User: The target is a HicB family protein from an unclassified Paenibacillus.

Target sequence: MTAQNNINELQFQVMIEGDAAENDFIAYIPALRLGARGETLAEVRENAKDLLLMELEARIRDGRGIPADNNAKMEMIQISLPVTK

Starting antibody Fv: VH: EVQLQESGPSLVKPSQTLSLTCSVTGDSTSFGFWSWIRKFPGNKLEYMGYILLDGKARYHPSLKSRISITRDTSKNQHYLQLSSVTTEDTATYYCANGFLAYWGEGTLVTVSA VL: DIVLTQSPATLSVTPGDSVSLSCRASQSVFKQLHWYQQKSHESPRLLIKYISELESGIPSRFSGSGSGTDFTLSINSVETEDFGMYFCQQSLVPPSTFGGGTKLEIK

This is the structural model for those sequences.
């Protein structure tokens, strides 16, 4: 990784789900296919950011490119469920 | 190739502050983030914390009240300070990069009166 | 904290045997499970990251598998330089934790 004076701002989609009553949040980062966990919303955001920084630096060190964040979608899919007995 | 080396005292008295230095040499494109890990007698490993490029440090919750990890980018060094040590802090201390791909040689620190 | 339980604690084998080392997590660690080797008088060495990604320079006789809570490190045809301690580590849930280790020793 080459240190540069003009650091680029990068954005990645992060899906966060959680239950504040259970002190349990999880963040999933589609571009990396990795996750982070934390006890609060603030903590899981920080852990996700740390994970992104660590993984991107590792990829750059290994000569791999920065992953594209353009294939993630959130969709509603309709299904029909027969009434069960 | 990145190389890491711990340095500091091998003997510390209870209630004192343990201070260690990690010196990083080699390929500057591998500079990123640094971790401290310790291995207790009995082969138990504990991840103590890490510091990122932006200077933010994150710590194991059980150590948070008495641990500090800092860095000096001009010297390619990062530092561990652990205050109020007890004999239970006797361990081999390692520095490593944040993904733990490169480890220092380790330094045994004994806490004893 | 996520507890990682490694079994067996000690595994005695003859060079040439194939072995499997187990790591079980107290809750799901997703894909964030890594394996390290530590030989006597050496520092730990990263073998495998993210369950199955072999680290550069690690012999292909090492492999990893598993998902969720159950993970396995396999060594196909153990060589004499493979004896030592093996640790798993999870990096999903802070604090990051290590397993208690499996000692691979010569029979």
């Amino acid at each position: 990784m080459t240190a540069q004076n003009n650091i680029n701002e990068l954005q990645f989609q992060v899906m966060i789900e959680g239950d504040a009553a259970e002190n349990d949040f999880i963040a999933y980062i589609p571009a990396l296919r990795l996750g982070a966990r934390g006890e609060t919303l603030a903590e899981v955001r920080e852990n996700a950011k740390d994970l992104l920084l660590m993984e991107l630096e590792a990829r750059i060190r290994d000569g791999r490119g920065i992953p594209a964040d353009n294939n993630a979608k959130m969709e509603m899919i309709q299904i029909s469920l027969p009434v069960t007995k | 190739e990145v190389q890491l080396q711990e340095s500091g005292p091998s003997l510390v008295k209870p209630s004192q502050t343990l201070s260690l230095t990690c010196s990083v040499t080699g390929d500057s494109t591998s500079f990123g983030f640094w971790s401290w890990i310790r291995k207790f007698p009995g082969n138990k490993l504990e991840y103590m914390g890490y510091i990122l490029l932006d200077g933010k440090a994150r710590y194991h919750p059980s150590l948070k009240s008495r641990i500090s990890i800092t860095r000096d980018t001009s010297k390619n060094q990062h530092y561990l300070q652990l205050s109020s040590v007890t004999t239970e802090d006797t361990a081999t201390y390692y520095c490593a990069n944040g993904f733990l791909a490169y480890w220092g040689e380790g330094t045994l620190v004994t806490v004893s009166a | 904290d996520i507890v990682l339980t490694q079994s067996p604690a000690t595994l005695s084998v003859t060079p040439g045997d194939s072995v499997s080392l187990s790591c079980r997590a107290s809750q799901s660690v997703f894909k964030q499970l890594h394996w390290y080797q530590q030989k006597s008088h050496e520092s730990p060495r990263l073998l495998i990251k993210y369950i199955s990604e072999l680290e550069s320079g690690i012999p292909s006789r090492f492999s990893g598998s598993g998902s969720g809570t159950d993970f396995t490190l396999s060594i196909n045809s153990v060589e004499t330089e493979d004896f030592g301690m093996y640790f798993c580590q999870q990096s999903l849930v802070p604090p990051s934790t290590f397993g208690g280790g499996t000692k691979l020793e010569i029979k």

Every structure, gain, loss and neutral effect here is a computational estimate, not a measurement.

Round one pairs heavy T29I with light Q32N, numbering each chain sequentially. Thr29 in CDR-H1 has no steady contact; Gln32 in CDR-L1 packs against target Leu34 and hydrogen-bonds to the Gly35 backbone. What happens to complex formation?

Expert: It is predicted to be disfavoured, with no reliable pose. The shorter asparagine may not reach that backbone, though either edit could be responsible. The starting design remains the incumbent.

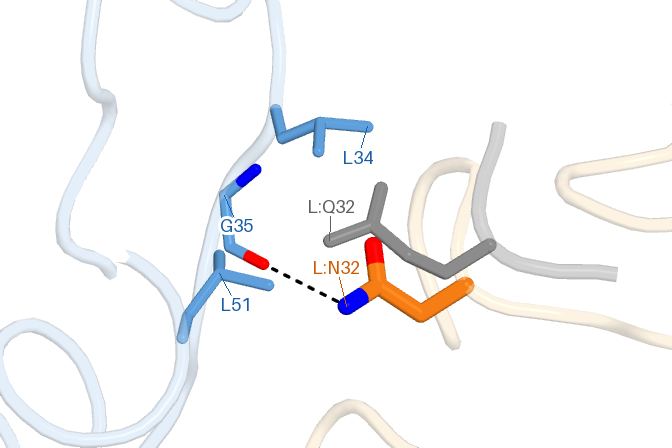
Light Q32N near target Leu34, Gly35 and Leu51, with the old side chain gray, the new one orange and the target blue. Each close-up shows one of several predicted models, with close polar atoms joined by dashes; only those that persist from model to model count as bonds in the text.

User: Next are heavy G32T and R58Y. Gly32 in CDR-H1 grazes target Glu57, and Arg58 in CDR-H2 forms a salt bridge with target Asp50. True or false: binding weakens.

Expert: True, as predicted, and the docking becomes uncertain. Tyrosine gives up a positive charge beside an acidic helix, and threonine may crowd the space glycine leaves.

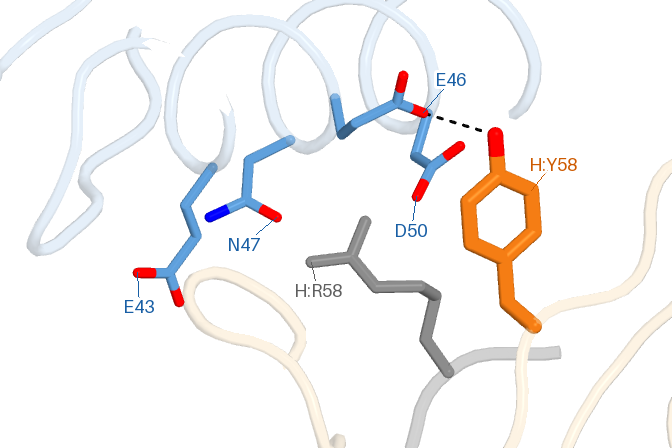
Heavy R58Y near target Glu43, Glu46, Asn47 and Asp50.

User: Light Phe30 in CDR-L1 rests on target Tyr28, Leu34 and Gly35. Light Leu92 in CDR-L3 lies along target Gly35 to Arg37, with a backbone hydrogen bond to Arg37. Is the effect of F30L with L92W positive, negative or null?

Expert: Negative, by prediction, with no trustworthy placement. Tryptophan may be too bulky against this strand, but the edits cannot be separated.

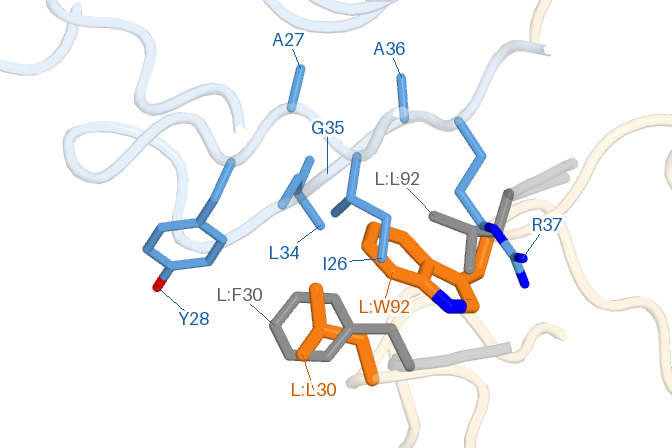
Light L92W and F30L near target Ile26, Tyr28 and Leu34 to Arg37.

User: Heavy Lys56 in CDR-H2 bridges to target Glu46 and Asp50, and heavy Tyr102 in CDR-H3 packs against target Arg61. Predict the outcome of K56F with Y102Q.

Expert: Complex formation is predicted to be disfavoured, and no dependable pose emerges. Losing the charge pairing, the aromatic packing or both could explain it.

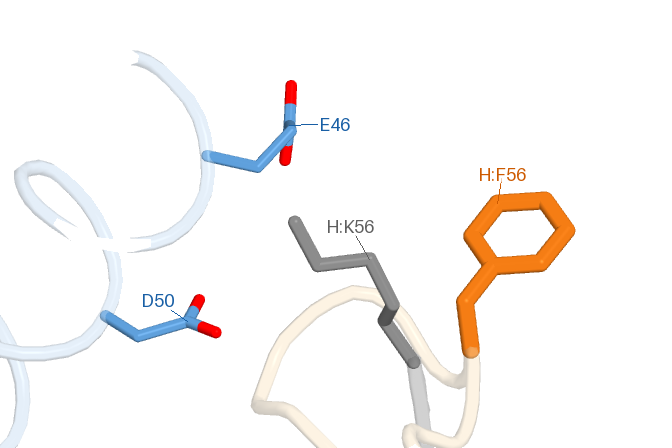
Heavy K56F near target Glu46 and Asp50.

User: Heavy R58K changes the partner of target Asp50, while light Q32N changes the residue bonding to the target's Gly35 backbone. True or false: this makes a weaker binder.

Expert: True, it is modelled as weaker, with its position unresolved. Lysine keeps the charge, so suspicion falls on Q32N, shared with round one, though that is unproven.

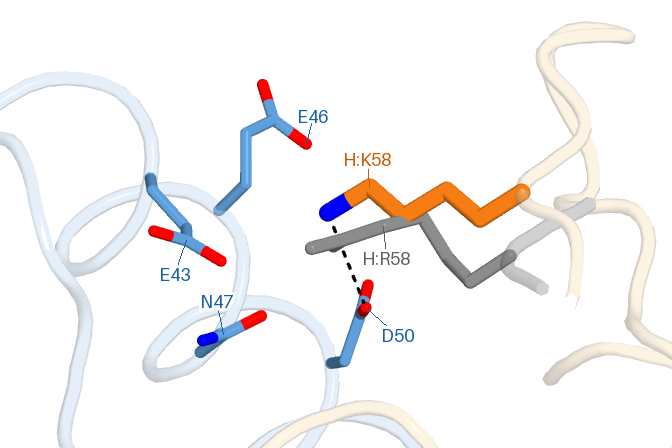
Heavy R58K near target Glu43, Glu46, Asn47 and Asp50.

User: In heavy CDR-H2, L53M replaces a residue with no lasting contact, and R58M replaces the one bridging to target Asp50. Positive, negative or null?

Expert: The computed effect is negative, without a credible pose. As with tyrosine, an uncharged residue at heavy 58 probably suits the acidic patch poorly.

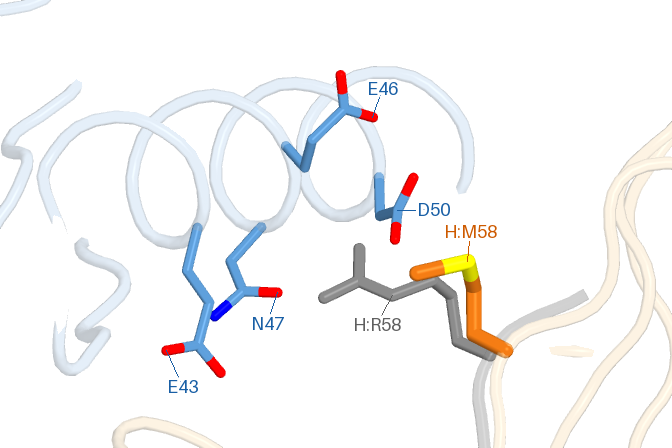
Heavy R58M, overlaid on the incumbent's pose, near target Glu43, Glu46, Asn47 and Asp50.

User: Heavy Phe33 in CDR-H1 packs against target Met54. Light Tyr50 in CDR-L2 touches target Leu34 and hydrogen-bonds to Glu55. How do heavy F33R and light Y50F affect complex formation?

Expert: It is predicted to be disfavoured, and the binding mode is unclear. A charge against greasy methionine is a plausible cost; the tyrosine hydroxyl also goes.

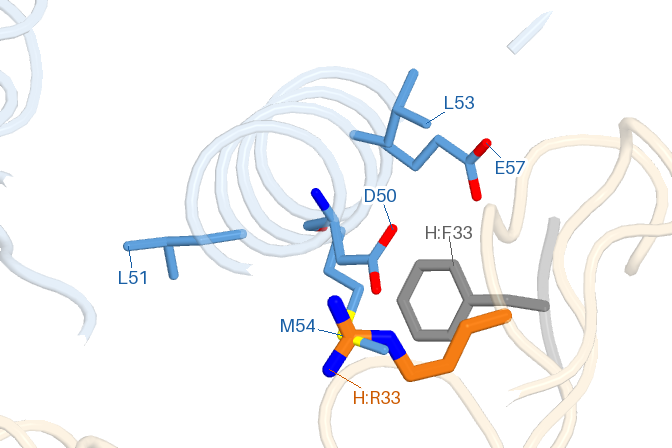
Heavy F33R, overlaid on the incumbent's pose, near target Asp50, Leu51, Leu53, Met54 and Glu57.

User: Heavy Leu52 in CDR-H2 packs against target Asp50, the salt-bridge partner of heavy Arg58. True or false: L52R with R58K weakens binding.

Expert: False, predicted binding is far stronger, and this becomes the incumbent. Arg52 forms salt bridges with target Glu46 and Asp50, while Lys58 bridges to Asp50 and hydrogen-bonds to Asn47. Heavy Phe99 also gains packing on target Glu57 and Arg61. Trading a hydrophobic residue for a cation likely suits these carboxylates, though neither edit is tested alone.

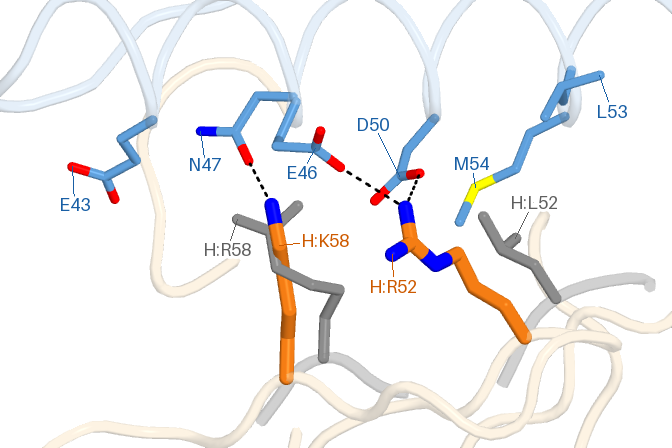
Heavy R58K and L52R near target Glu43, Glu46, Asn47, Asp50, Leu53 and Met54.

User: Light Tyr50 packs against target Leu34 and Glu55, hydrogen-bonding to the latter, and light Leu92 follows target Gly35 to Arg37. Is Y50A with L92H positive, negative or null?

Expert: Essentially null in the prediction, so the incumbent stands. Ala50 loses contact. His92 keeps the strand pairing, reaches target Ile26 and hydrogen-bonds to the Gly35 backbone. Gain may offset loss, or the tyrosine may matter little.

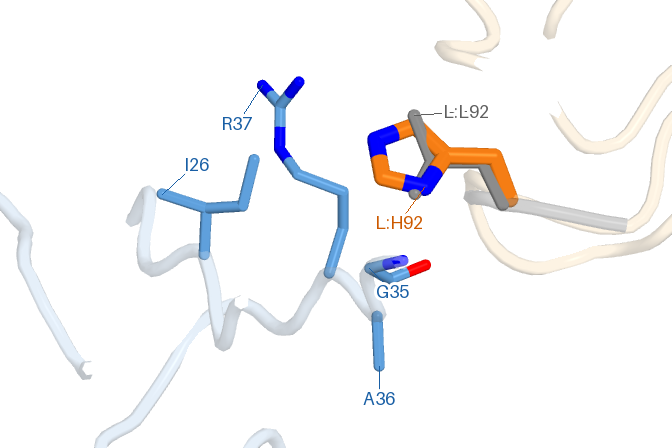
Light L92H near target Ile26, Gly35, Ala36 and Arg37.

User: Light Lys31 in CDR-L1 touches target Leu34, as does light Tyr50, which also bonds to target Glu55. Predict the outcome of K31N with Y50W.

Expert: Complex formation is predicted to be disfavoured. Asn31 hydrogen-bonds to the target's Arg33 backbone, and Trp50 keeps the tyrosine's contacts while adding target Leu51. These contacts do not explain the decline.

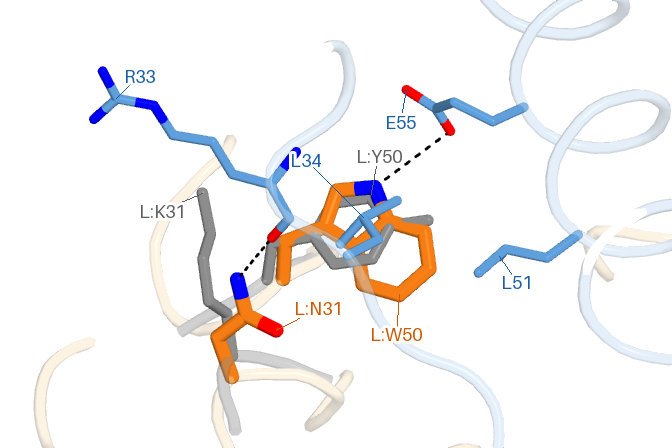
Light Y50W and K31N near target Arg33, Leu34, Leu51 and Glu55.

User: Light Phe30 now sits on target Ile26, and light Lys31 on target Leu34. True or false: F30I with K31D weakens binding.

Expert: False; predicted binding barely shifts, and the incumbent stays. Ile30 has no stable contact and Asp31 only brushes target Arg33, suggesting that this loop's original packing is dispensable at these positions.

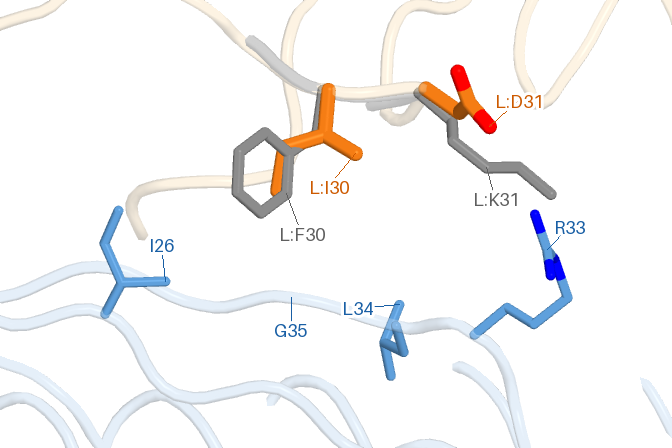
Light K31D and F30I near target Ile26, Arg33, Leu34 and Gly35.

User: Heavy Phe33 covers target Asp50, Leu53 and Met54, and light Gln27 in CDR-L1 hydrogen-bonds to target Arg37. Is heavy F33V with light Q27D positive, negative or null?

Expert: Negative, as modelled. Asp27 forms a salt bridge with Arg37, but Val33 reaches only Met54. The lost coverage of the helix probably outweighs the new charge pair.

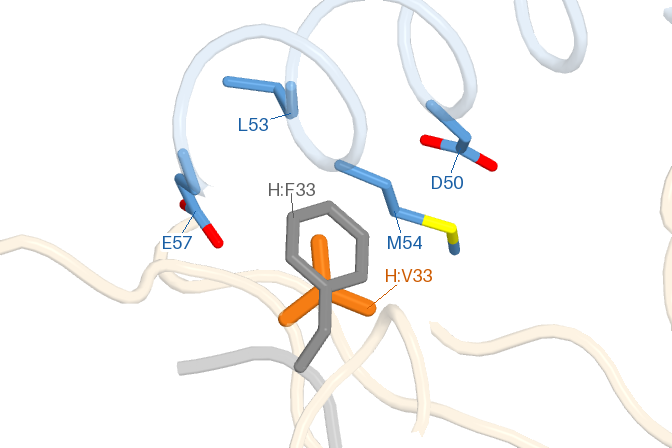
Heavy F33V near target Asp50, Leu53, Met54 and Glu57.

User: Heavy Phe31 in CDR-H1 packs against target Leu53, Leu56, Glu57 and Ile60, its backbone bonding to Glu57. Light Pro95 in CDR-L3 makes no steady contact. What do heavy F31S and light P95L do to complex formation?

Expert: It is predicted to be favoured, giving a new incumbent. Ser31 sheds the packing and hydrogen-bonds to Glu57. Leu95 stays out of contact, but neighbouring Pro94 gains target Leu51. A small polar partner may suit Glu57, or CDR-L3 may settle better; the credit cannot be divided.

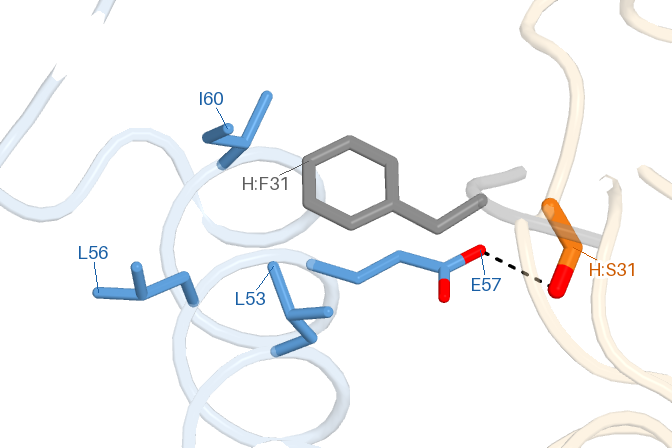
Heavy F31S near target Leu53, Leu56, Glu57 and Ile60.

User: Heavy Lys56 no longer has a steady contact, and light Val93 in CDR-L3 packs against target Arg37. True or false: heavy K56S with light V93T weakens binding.

Expert: False, it is predicted to be stronger and becomes the incumbent. Ser56 remains free and Thr93 keeps the packing. Heavy Lys58 gains a salt bridge to target Glu43, and light Pro94 reaches target Met54. The benefit seems indirect, perhaps from less crowding of positive charge in CDR-H2.

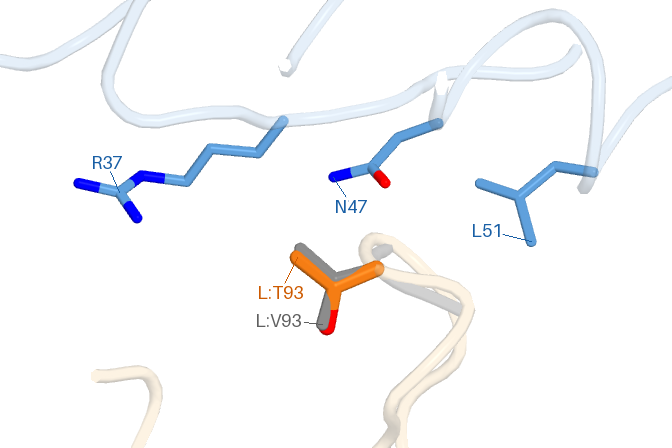
Light V93T near target Arg37, Asn47 and Leu51.

User: Heavy Ala101 in CDR-H3 skims target Arg61, and light Thr93 lies against target Arg37. Is heavy A101G with light T93K positive, negative or null?

Expert: The predicted effect is negative. Both contacts persist, but heavy Lys58 loses target Glu43. Lysine beside arginine may bring repulsion, and glycine may loosen its loop.

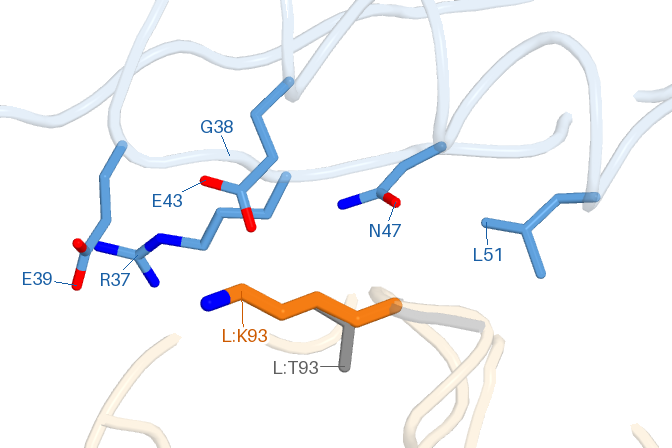
Light T93K near target Arg37, Gly38, Glu39, Glu43, Asn47 and Leu51.

User: Heavy Tyr50 in CDR-H2 hydrogen-bonds to target Asp50 and packs against it and Met54. Heavy Tyr102 rests on target Arg61. Predict the outcome of Y50N with Y102F.

Expert: Complex formation is predicted to be strongly disfavoured. Phe102 keeps its packing, whereas Asn50 loses Asp50 and hardly reaches Met54. That makes Y50N the likelier cause, since tyrosine offers both a ring and a far-reaching hydroxyl.

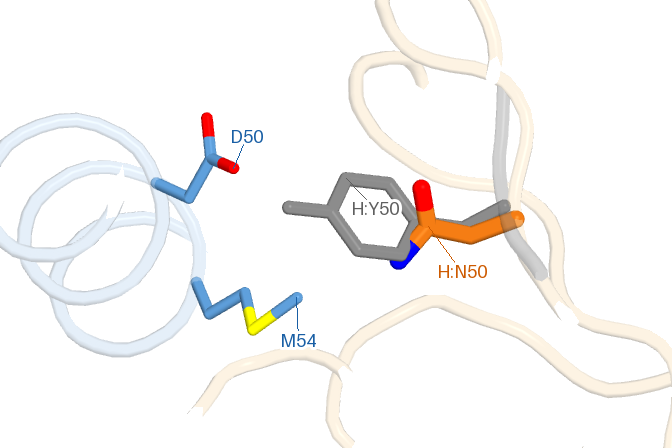
Heavy Y50N near target Asp50 and Met54.

User: Which design is best overall?

Expert: The incumbent carrying heavy F31S, L52R, K56S and R58K with light V93T and P95L. It is predicted to bind far better than the start, with a confidently modelled interface.

Final sequence: VH: EVQLQESGPSLVKPSQTLSLTCSVTGDSTSSGFWSWIRKFPGNKLEYMGYIRLDGSAKYHPSLKSRISITRDTSKNQHYLQLSSVTTEDTATYYCANGFLAYWGEGTLVTVSA VL: DIVLTQSPATLSVTPGDSVSLSCRASQSVFKQLHWYQQKSHESPRLLIKYISELESGIPSRFSGSGSGTDFTLSINSVETEDFGMYFCQQSLTPLSTFGGGTKLEIK

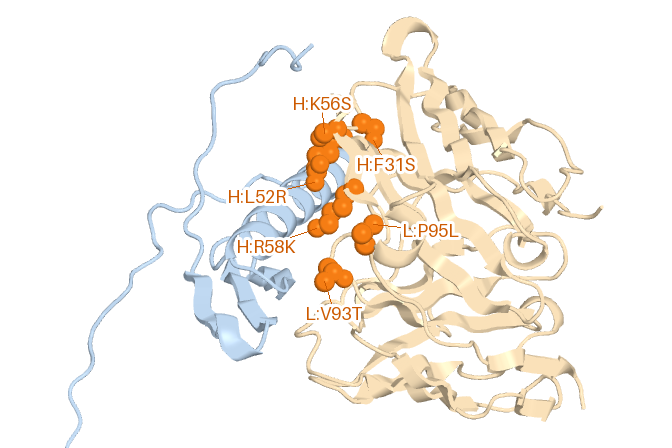
The final complex, with the target pale blue, the binder pale orange and side chains that differ from the start as orange spheres.

User: What does this target want from a binder?

Expert: The predictions favour cations at heavy 52 and 58, facing target Glu43, Glu46 and Asp50, and aromatics at heavy 33 and 50 around target Met54, with Tyr50's hydroxyl reaching Asp50. Heavy Ser31 suits target Glu57, while heavy Phe99 and Tyr102 cover target Arg61. Along the target's Gly35 to Arg37 strand, they favour light Gln32, leucine or histidine at light 92, and a small neutral residue at light 93. Light 30, 31 and 50 tolerate some substitutions.

They argue against uncharged residues at heavy 58, shrinking heavy 33 or 50, shortening light 32, tryptophan at light 50 or 92, and lysine beside target Arg37. Because every edit comes paired, each preference is an inference.